# Fitting a minibinder to ZraP, side chain by side chain

The target is the signaling pathway modulator ZraP from Halomonas beimenensis, and the starting design is a 63-residue minibinder. Nothing here has been made or tested in a lab: all structures and binding effects are predictions.

Target: MGPGMMGGYGPGPEYGFWSLLNDDQREQARTLMQDFRDDQYERGGEMMALQRQLMALIHAEGDIDTDAVADTQARLAELQRQIWQEHRRLHRSLFELLDEEQRRRLSPQAEE

Starting binder: MKKKITRKELKKQVLANFKKYVKNYIKPFGSAYLELGDPEERKEVLKEAYEFFKESYDEQANL

This is the structural model for those sequences.
Amino acid sequence: MGPGMMGGYGPGPEYGFWSLLNDDQREQARTLMQDFRDDQYERGGEMMALQRQLMALIHAEGDIDTDAVADTQARLAELQRQIWQEHRRLHRSLFELLDEEQRRRLSPQAEE
Amino acid sequence: MKKKITRKELKKQVLANFKKYVKNYIKPFGSAYLELGDPEERKEVLKEAYEFFKESYDEQANL
Repeated sequence: MGPGMMGGYGPGPEYGFWSLLNDDQREQARTLMQDFRDDQYERGGEMMALQRQLMALIHAEGDIDTDAVADTQARLAELQRQIWQEHRRLHRSLFELLDEEQRRRLSPQAEE
Repeated sequence: MKKKITRKELKKQVLANFKKYVKNYIKPFGSAYLELGDPEERKEVLKEAYEFFKESYDEQANL
């Protein structure tokens, strides 16, 4: 067994997906990541607002409004699906930056 | 359901769920950066995200 594992993957741009990108692609990837970060920041704000709403319902005087609690919990669950879908979309967009040669480098069969 | 959830049990459930939601929120975000971004930037982003939500969790737990 040779050193085919590339000896430990260290941190840094010389390894992994980032190392495949040329400078123009890295600039595009940074834009995609920033857009994703902005979206996720908004998701975080929405999550915090719904969580605060739940805490207010718990601490409200009188009987717990169970319908409002269930509705707010359902909204939080839907938000989790949205977060996951946005992550998948980012991943797809980043891989779409690669040209055919770069995609072949990700495959063991890319020796041409 | 026939049994009524107590306010204390509901708070415990809601906080446990929040902890899971924060983990799910942070983990995919940090994973994308870890695979695709500068390692130093990844560390800073993950640290900032964790600290942001930790303050909120601690405040809620003390209500």

The binder lays its first helix along ZraP's helices. At one end, binder R7 hydrogen-bonds to the target backbone at I58, A60 and G62, with binder L10 and V14 against target I58. In the middle, binder F18, Y21 and Y25 meet target M48, L76 and M47, respectively. At the far end, binder F29 touches target F36, and binder L36 reaches target F17 and L94. The second helix adds F53 and Q60, near target M48 and Q51.

Each design makes replacements in the parent, the best binder so far.

## 1. A32V/L63E

In the A32V/L63E variant, predicted binding is weaker than in the parent. Valine settles against target M33 and L90, which alanine only grazed. At the binder's tip, glutamate hydrogen-bonds to target H59 but gives up leucine's contact with M55. Losing that nonpolar cover may outweigh the gains.

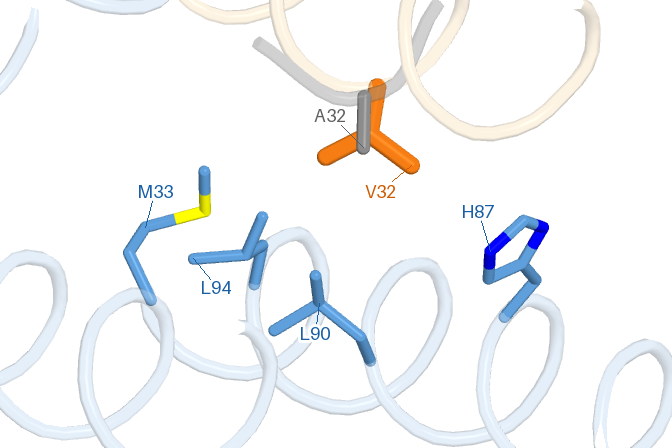
A32V near target M33, H87 and L90, with the old side chain gray, the new one orange and target residues blue. Dashes in these pictures mark polar contacts in a single prediction; some don't hold up in repeat predictions, and the text doesn't count them.

## 2. F18I/Y25K

If F18I/Y25K is made, binding is likely to be far poorer. In the parent, binder F18 rests on target M48 and Q51, while Y25 lies across G44, M47 and I83 and hydrogen-bonds to the Q40 backbone. The variant cannot be placed reliably, so its contacts are unknown. Removing both central rings plausibly undermines the fit.

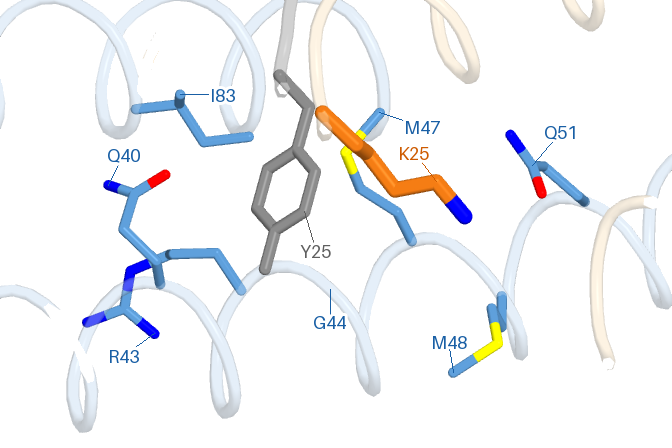
Y25K with target Q40, G44, M47 and I83.

## 3. P28V

The complex bearing P28V is likely tighter than the parent's. Proline touched target H87; valine keeps that contact and adds I83 and W84. It offers these residues a nonpolar surface and restores a backbone NH within the binder's helix, and either could help. Nearby, binder N24 gains a hydrogen bond to target Q80. This design becomes the parent.

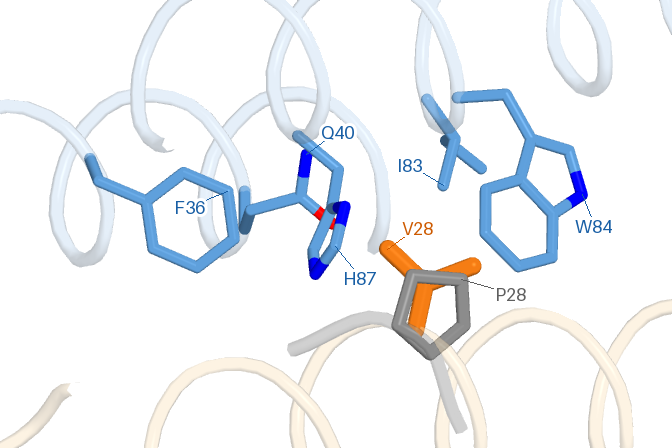
P28V with target I83, W84 and H87.

## 4. L36A

Per the model, binding after L36A moves neither up nor down to any real extent. Alanine still touches target F17 and L94, though it loses leucine's reach to H91 and F95. The long side chain seems dispensable here, but the parent stays.

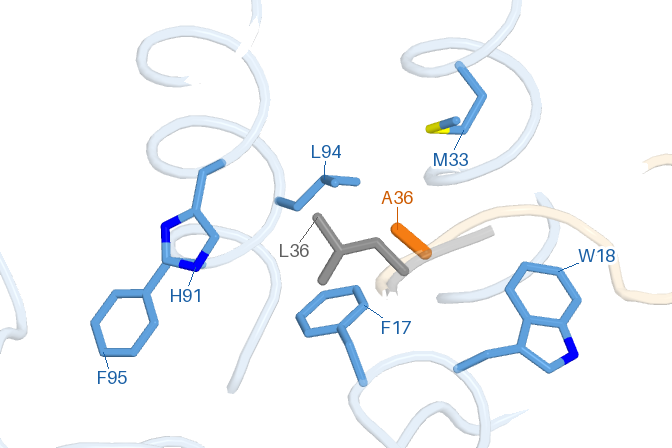
L36A with target F17, H91, L94 and F95.

## 5. A32L/Q60A

If the binder takes on A32L/Q60A, its engagement is predicted to be impaired. Leucine extends beyond target F36 to M33, H87 and L90, while alanine at 60 lets go of target Q51. Binder Y21 and Y25 also lose target L76 and M47, respectively. Extra bulk at 32 may disturb the helix's seating, or the missing glutamine may be the cost.

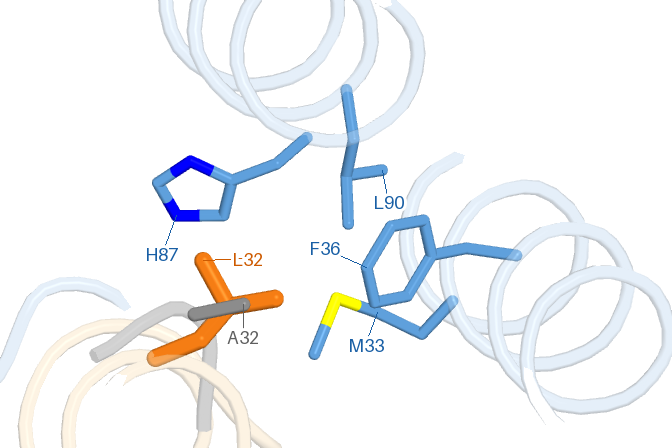
A32L with target M33, F36, H87 and L90.

## 6. L15Y/L36V

Under L15Y/L36V, predicted affinity goes down. Binder L15 touched target M55, whereas tyrosine finds no lasting partner. Valine at 36 keeps target F17 and L94 and adds M33, but loses H91 and F95. Since alanine is tolerated at 36, tyrosine is the likelier culprit, though it is not tested alone.

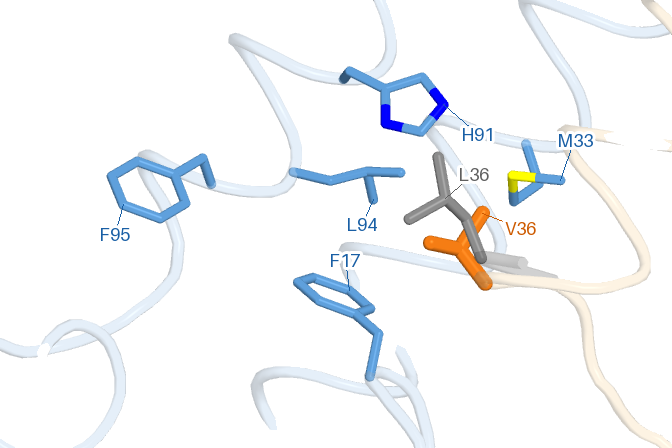
L36V with target F17, M33, H91, L94 and F95.

## 7. K11F/V14A

In the K11F/V14A variant, modelled binding is about as strong as in the parent. Phenylalanine keeps lysine's contact with target M55 and trades I58 for H59. Alanine also loses target I58, but retains L54, and its backbone hydrogen-bonds to Q51. Gains and losses may cancel, and neither replacement is carried forward.

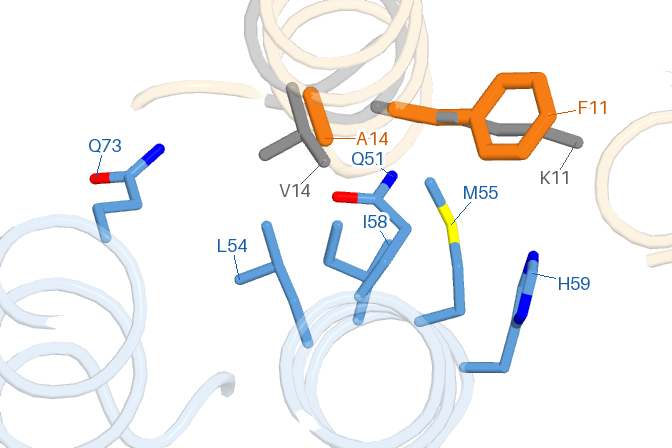
K11F and V14A with target Q51, L54, M55, I58 and H59.

## 8. R7E/F18M

With R7E/F18M, binding is likely to be poorer. Arginine's hydrogen bonds to the backbone of target I58, A60 and G62 disappear, and glutamate brings a negative charge close to target D63. Methionine at 18 leaves target M48 for L54 and M55, staying with Q51. The charge reversal looks unfavorable, since arginine suits backbone carbonyls and an acidic neighbor, but the lost ring may matter too.

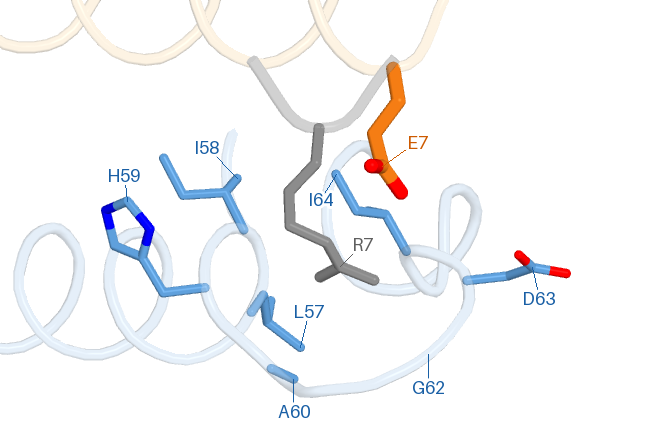
R7E with target I58, A60, G62, D63 and I64.

## 9. F18L/P39S

The complex with F18L/P39S is likely looser than the parent's. Leucine keeps target Q51 but misses M48, and serine drops proline's contact with target W18. Each loses a pairing of a ring with a nonpolar partner, so either could be responsible.

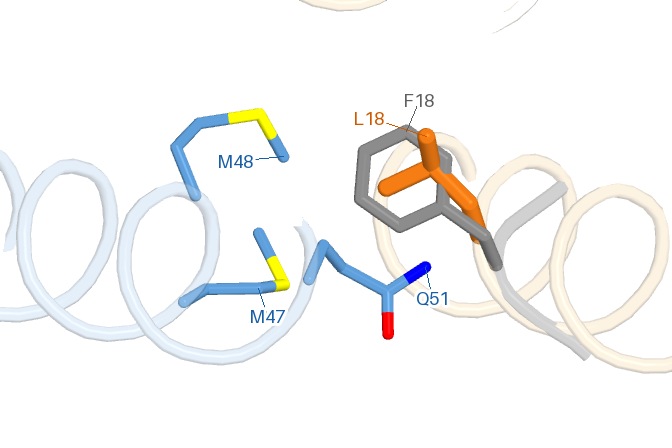
F18L with target M47, M48 and Q51.

## 10. E35L/L36A

After E35L/L36A, computed binding moves upward. Glutamate at 35 only brushed target F17; leucine nestles against F17, H91 and L94. Alanine at 36 now touches target W18, M33 and L94, with a backbone hydrogen bond to W18.

L36A alone made little difference, so the gain probably comes from putting a nonpolar side chain at 35, facing this largely nonpolar patch, perhaps helped by the room alanine leaves. Both replacements enter the parent.

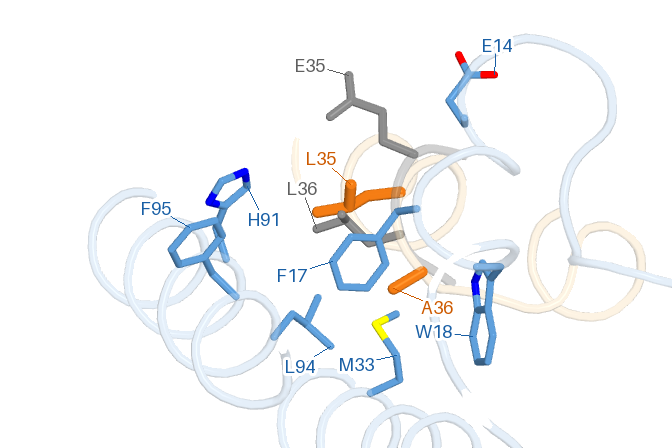
E35L and L36A with target F17, W18, M33, H91 and L94.

## 11. K11E/D38F

If the binder adopts K11E/D38F, engagement will likely be impaired. Glutamate keeps target M55 and adds a hydrogen bond to H59. Phenylalanine reaches target W18 and M33 from a loop position that had no stable partner. Binder L35 does lose target F17, but the contacts do not clearly explain the decline.

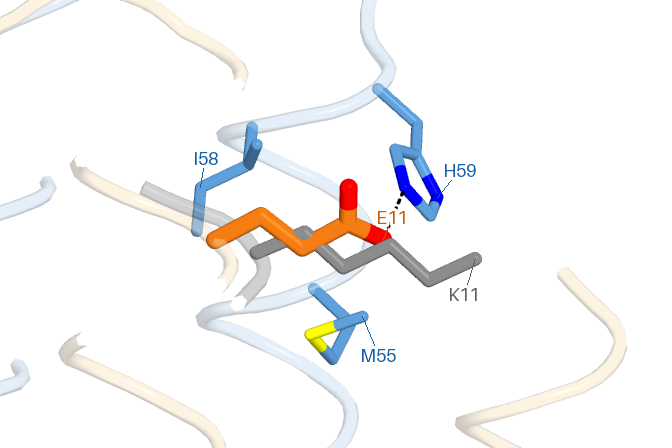
K11E with target M55, I58 and H59.

## 12. Y21W/D38E

Under Y21W/D38E, expected affinity falls. Tryptophan keeps tyrosine's contacts with target L76 and Q80 and adds M47, while glutamate forms a salt bridge with target R30 that aspartate lacked. These apparent gains leave the result unexplained.

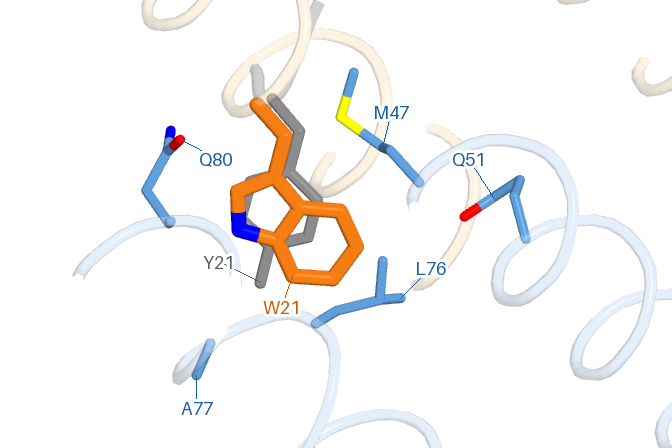
Y21W with target M47, L76 and Q80.

## 13. F18N/L34N

The F18N/L34N variant is predicted to bind more weakly than the parent. Asparagine at 18 stays with target Q51, adding a backbone hydrogen bond, but loses M48. Position 34 goes from no lasting contact to grazing target G7 and Y9. Every replacement of binder F18 has accompanied a decline, suggesting that the ring matters, although each came with another change.

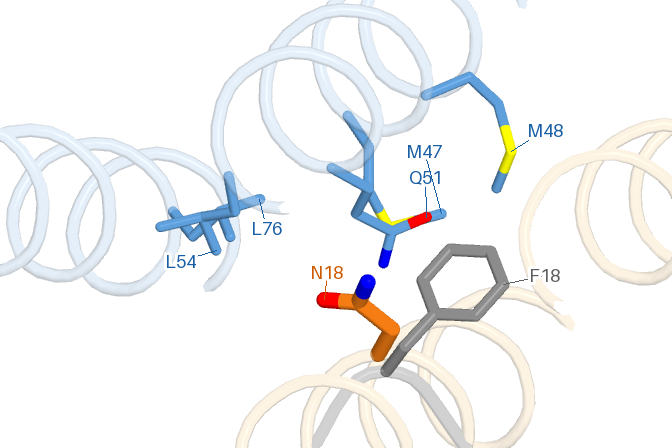
F18N with target M47, M48 and Q51.

## 14. V14Y/E41K

If V14Y/E41K is made, binding is likely to suffer. Tyrosine keeps valine's contacts with target L54 and I58, but binder L10 loses target I64 and V69, hinting at crowding. At 41, lysine turns a salt bridge with target R37 into a meeting of positive charges. Either could hurt.

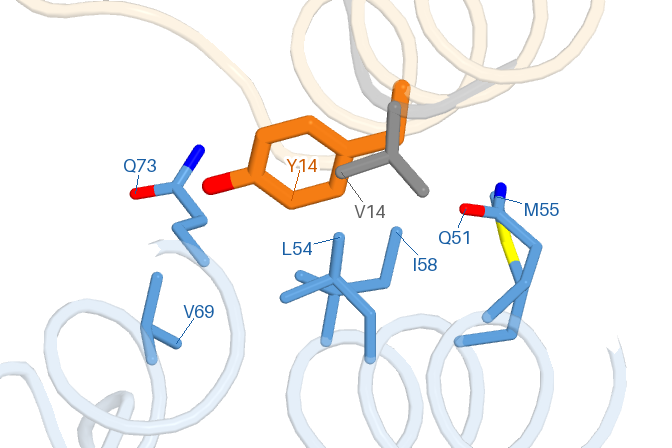
V14Y with target Q51, L54, I58 and V69.

## 15. S31D/E48R

The complex carrying S31D/E48R is likely tighter than the parent's. Aspartate, like serine, only skims target H87. Arginine at 48 skims target Y41, where glutamate lightly touched both R37 and Y41. The contacts do not account for the gain, and neither replacement can be credited alone. This becomes the parent.

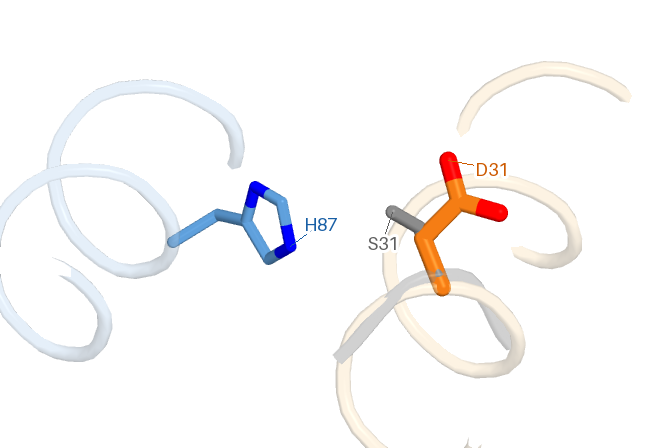
S31D with target H87.

## 16. F52K/Q60E

Per the model, binding after F52K/Q60E moves sharply downward. Lysine keeps phenylalanine's contact with target M48 and adds G44, but brings a charge onto a nonpolar surface. Glutamate stays against target M55 yet loses glutamine's hydrogen bond to Q51. Binder F18 also slips off target M48. This central patch seems to prefer neutral partners.

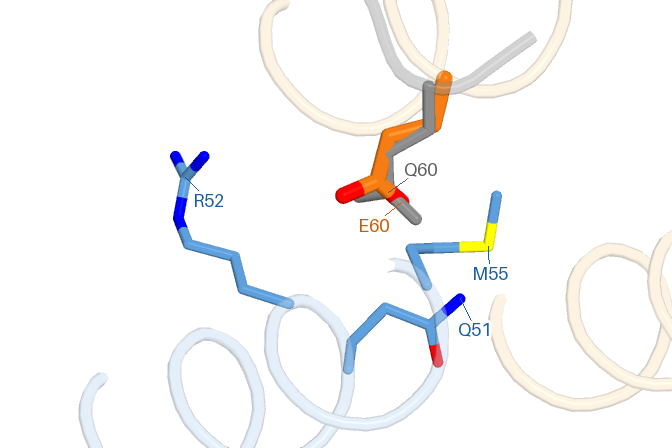
Q60E with target Q51, R52 and M55.

## 17. K11F/P39E

If the binder takes on K11F/P39E, its engagement will likely be severely impaired. Phenylalanine holds target M55 but loses I58, and neither residue at 39 has a lasting target contact. The binder shifts, separating its Y21 from target L76. K11F was tolerated alongside V14A in an earlier parent, so it may need that smaller neighbor, or proline may help shape the start of the second helix.

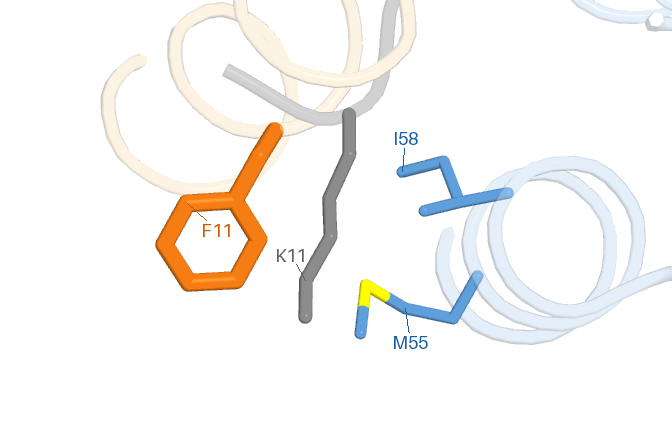
K11F with target M55 and I58.

## 18. Y21N

Under Y21N, predicted affinity drops steeply. Tyrosine lay against target L76 and Q80, while asparagine touches only M47. The binder shifts, and its K11 and F18 lose target M55 and M48, respectively. A small polar side chain apparently cannot replace the ring's broad surface, which seems to keep the helix seated.

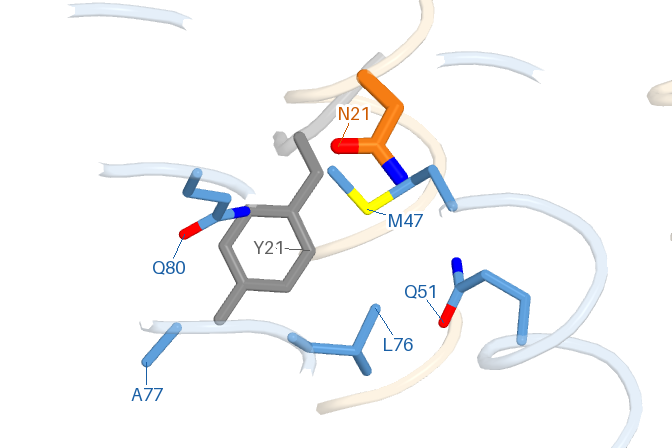
Y21N with target M47, L76 and Q80.

## What ZraP wants from a binder

The best binder is design 15, which carries P28V/S31D/E35L/L36A/E48R. It is predicted to bind far better than the start, with a confidently modelled interface.

Final binder: MKKKITRKELKKQVLANFKKYVKNYIKVFGDAYLLAGDPEERKEVLKRAYEFFKESYDEQANL

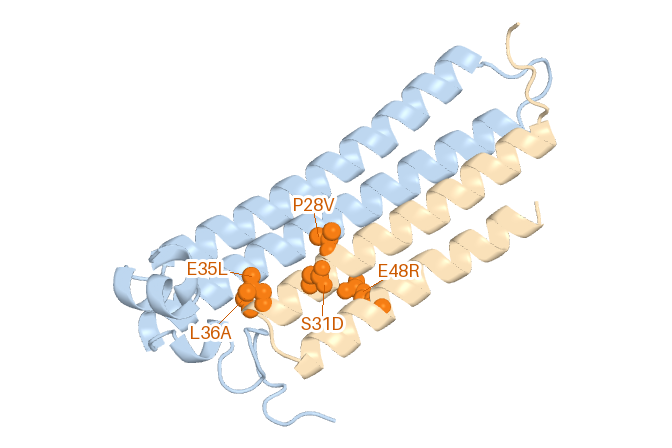
The final complex, with the target pale blue, the binder pale orange and side chains that differ from the start as orange spheres.

The predictions favor an aromatic center: binder F18 against target M48 and Q51, Y21 against L76 and Q80, and Y25 across Q40 to M47. The evidence is clearest at 21, where asparagine alone is very costly. Binder F52 and F53 add nonpolar cover over target M48.

Toward the far end, they favor modest nonpolar side chains: valine at binder 28 against target I83, W84 and H87, and leucine at 35 against target F17, H91 and L94, with alanine sufficient at 36. Binder D31 and R48 are favored as a pair, for unclear reasons.

The polar contacts to keep appear to be binder R7 with the target backbone around A60, binder E41 with target R37, and binder Q60 with target Q51. Judging mostly from paired replacements, the predictions disfavor like charges beside target D63 or R37, new charges around target M48 and Q51, loss of the central rings, and extra bulk at binder 32.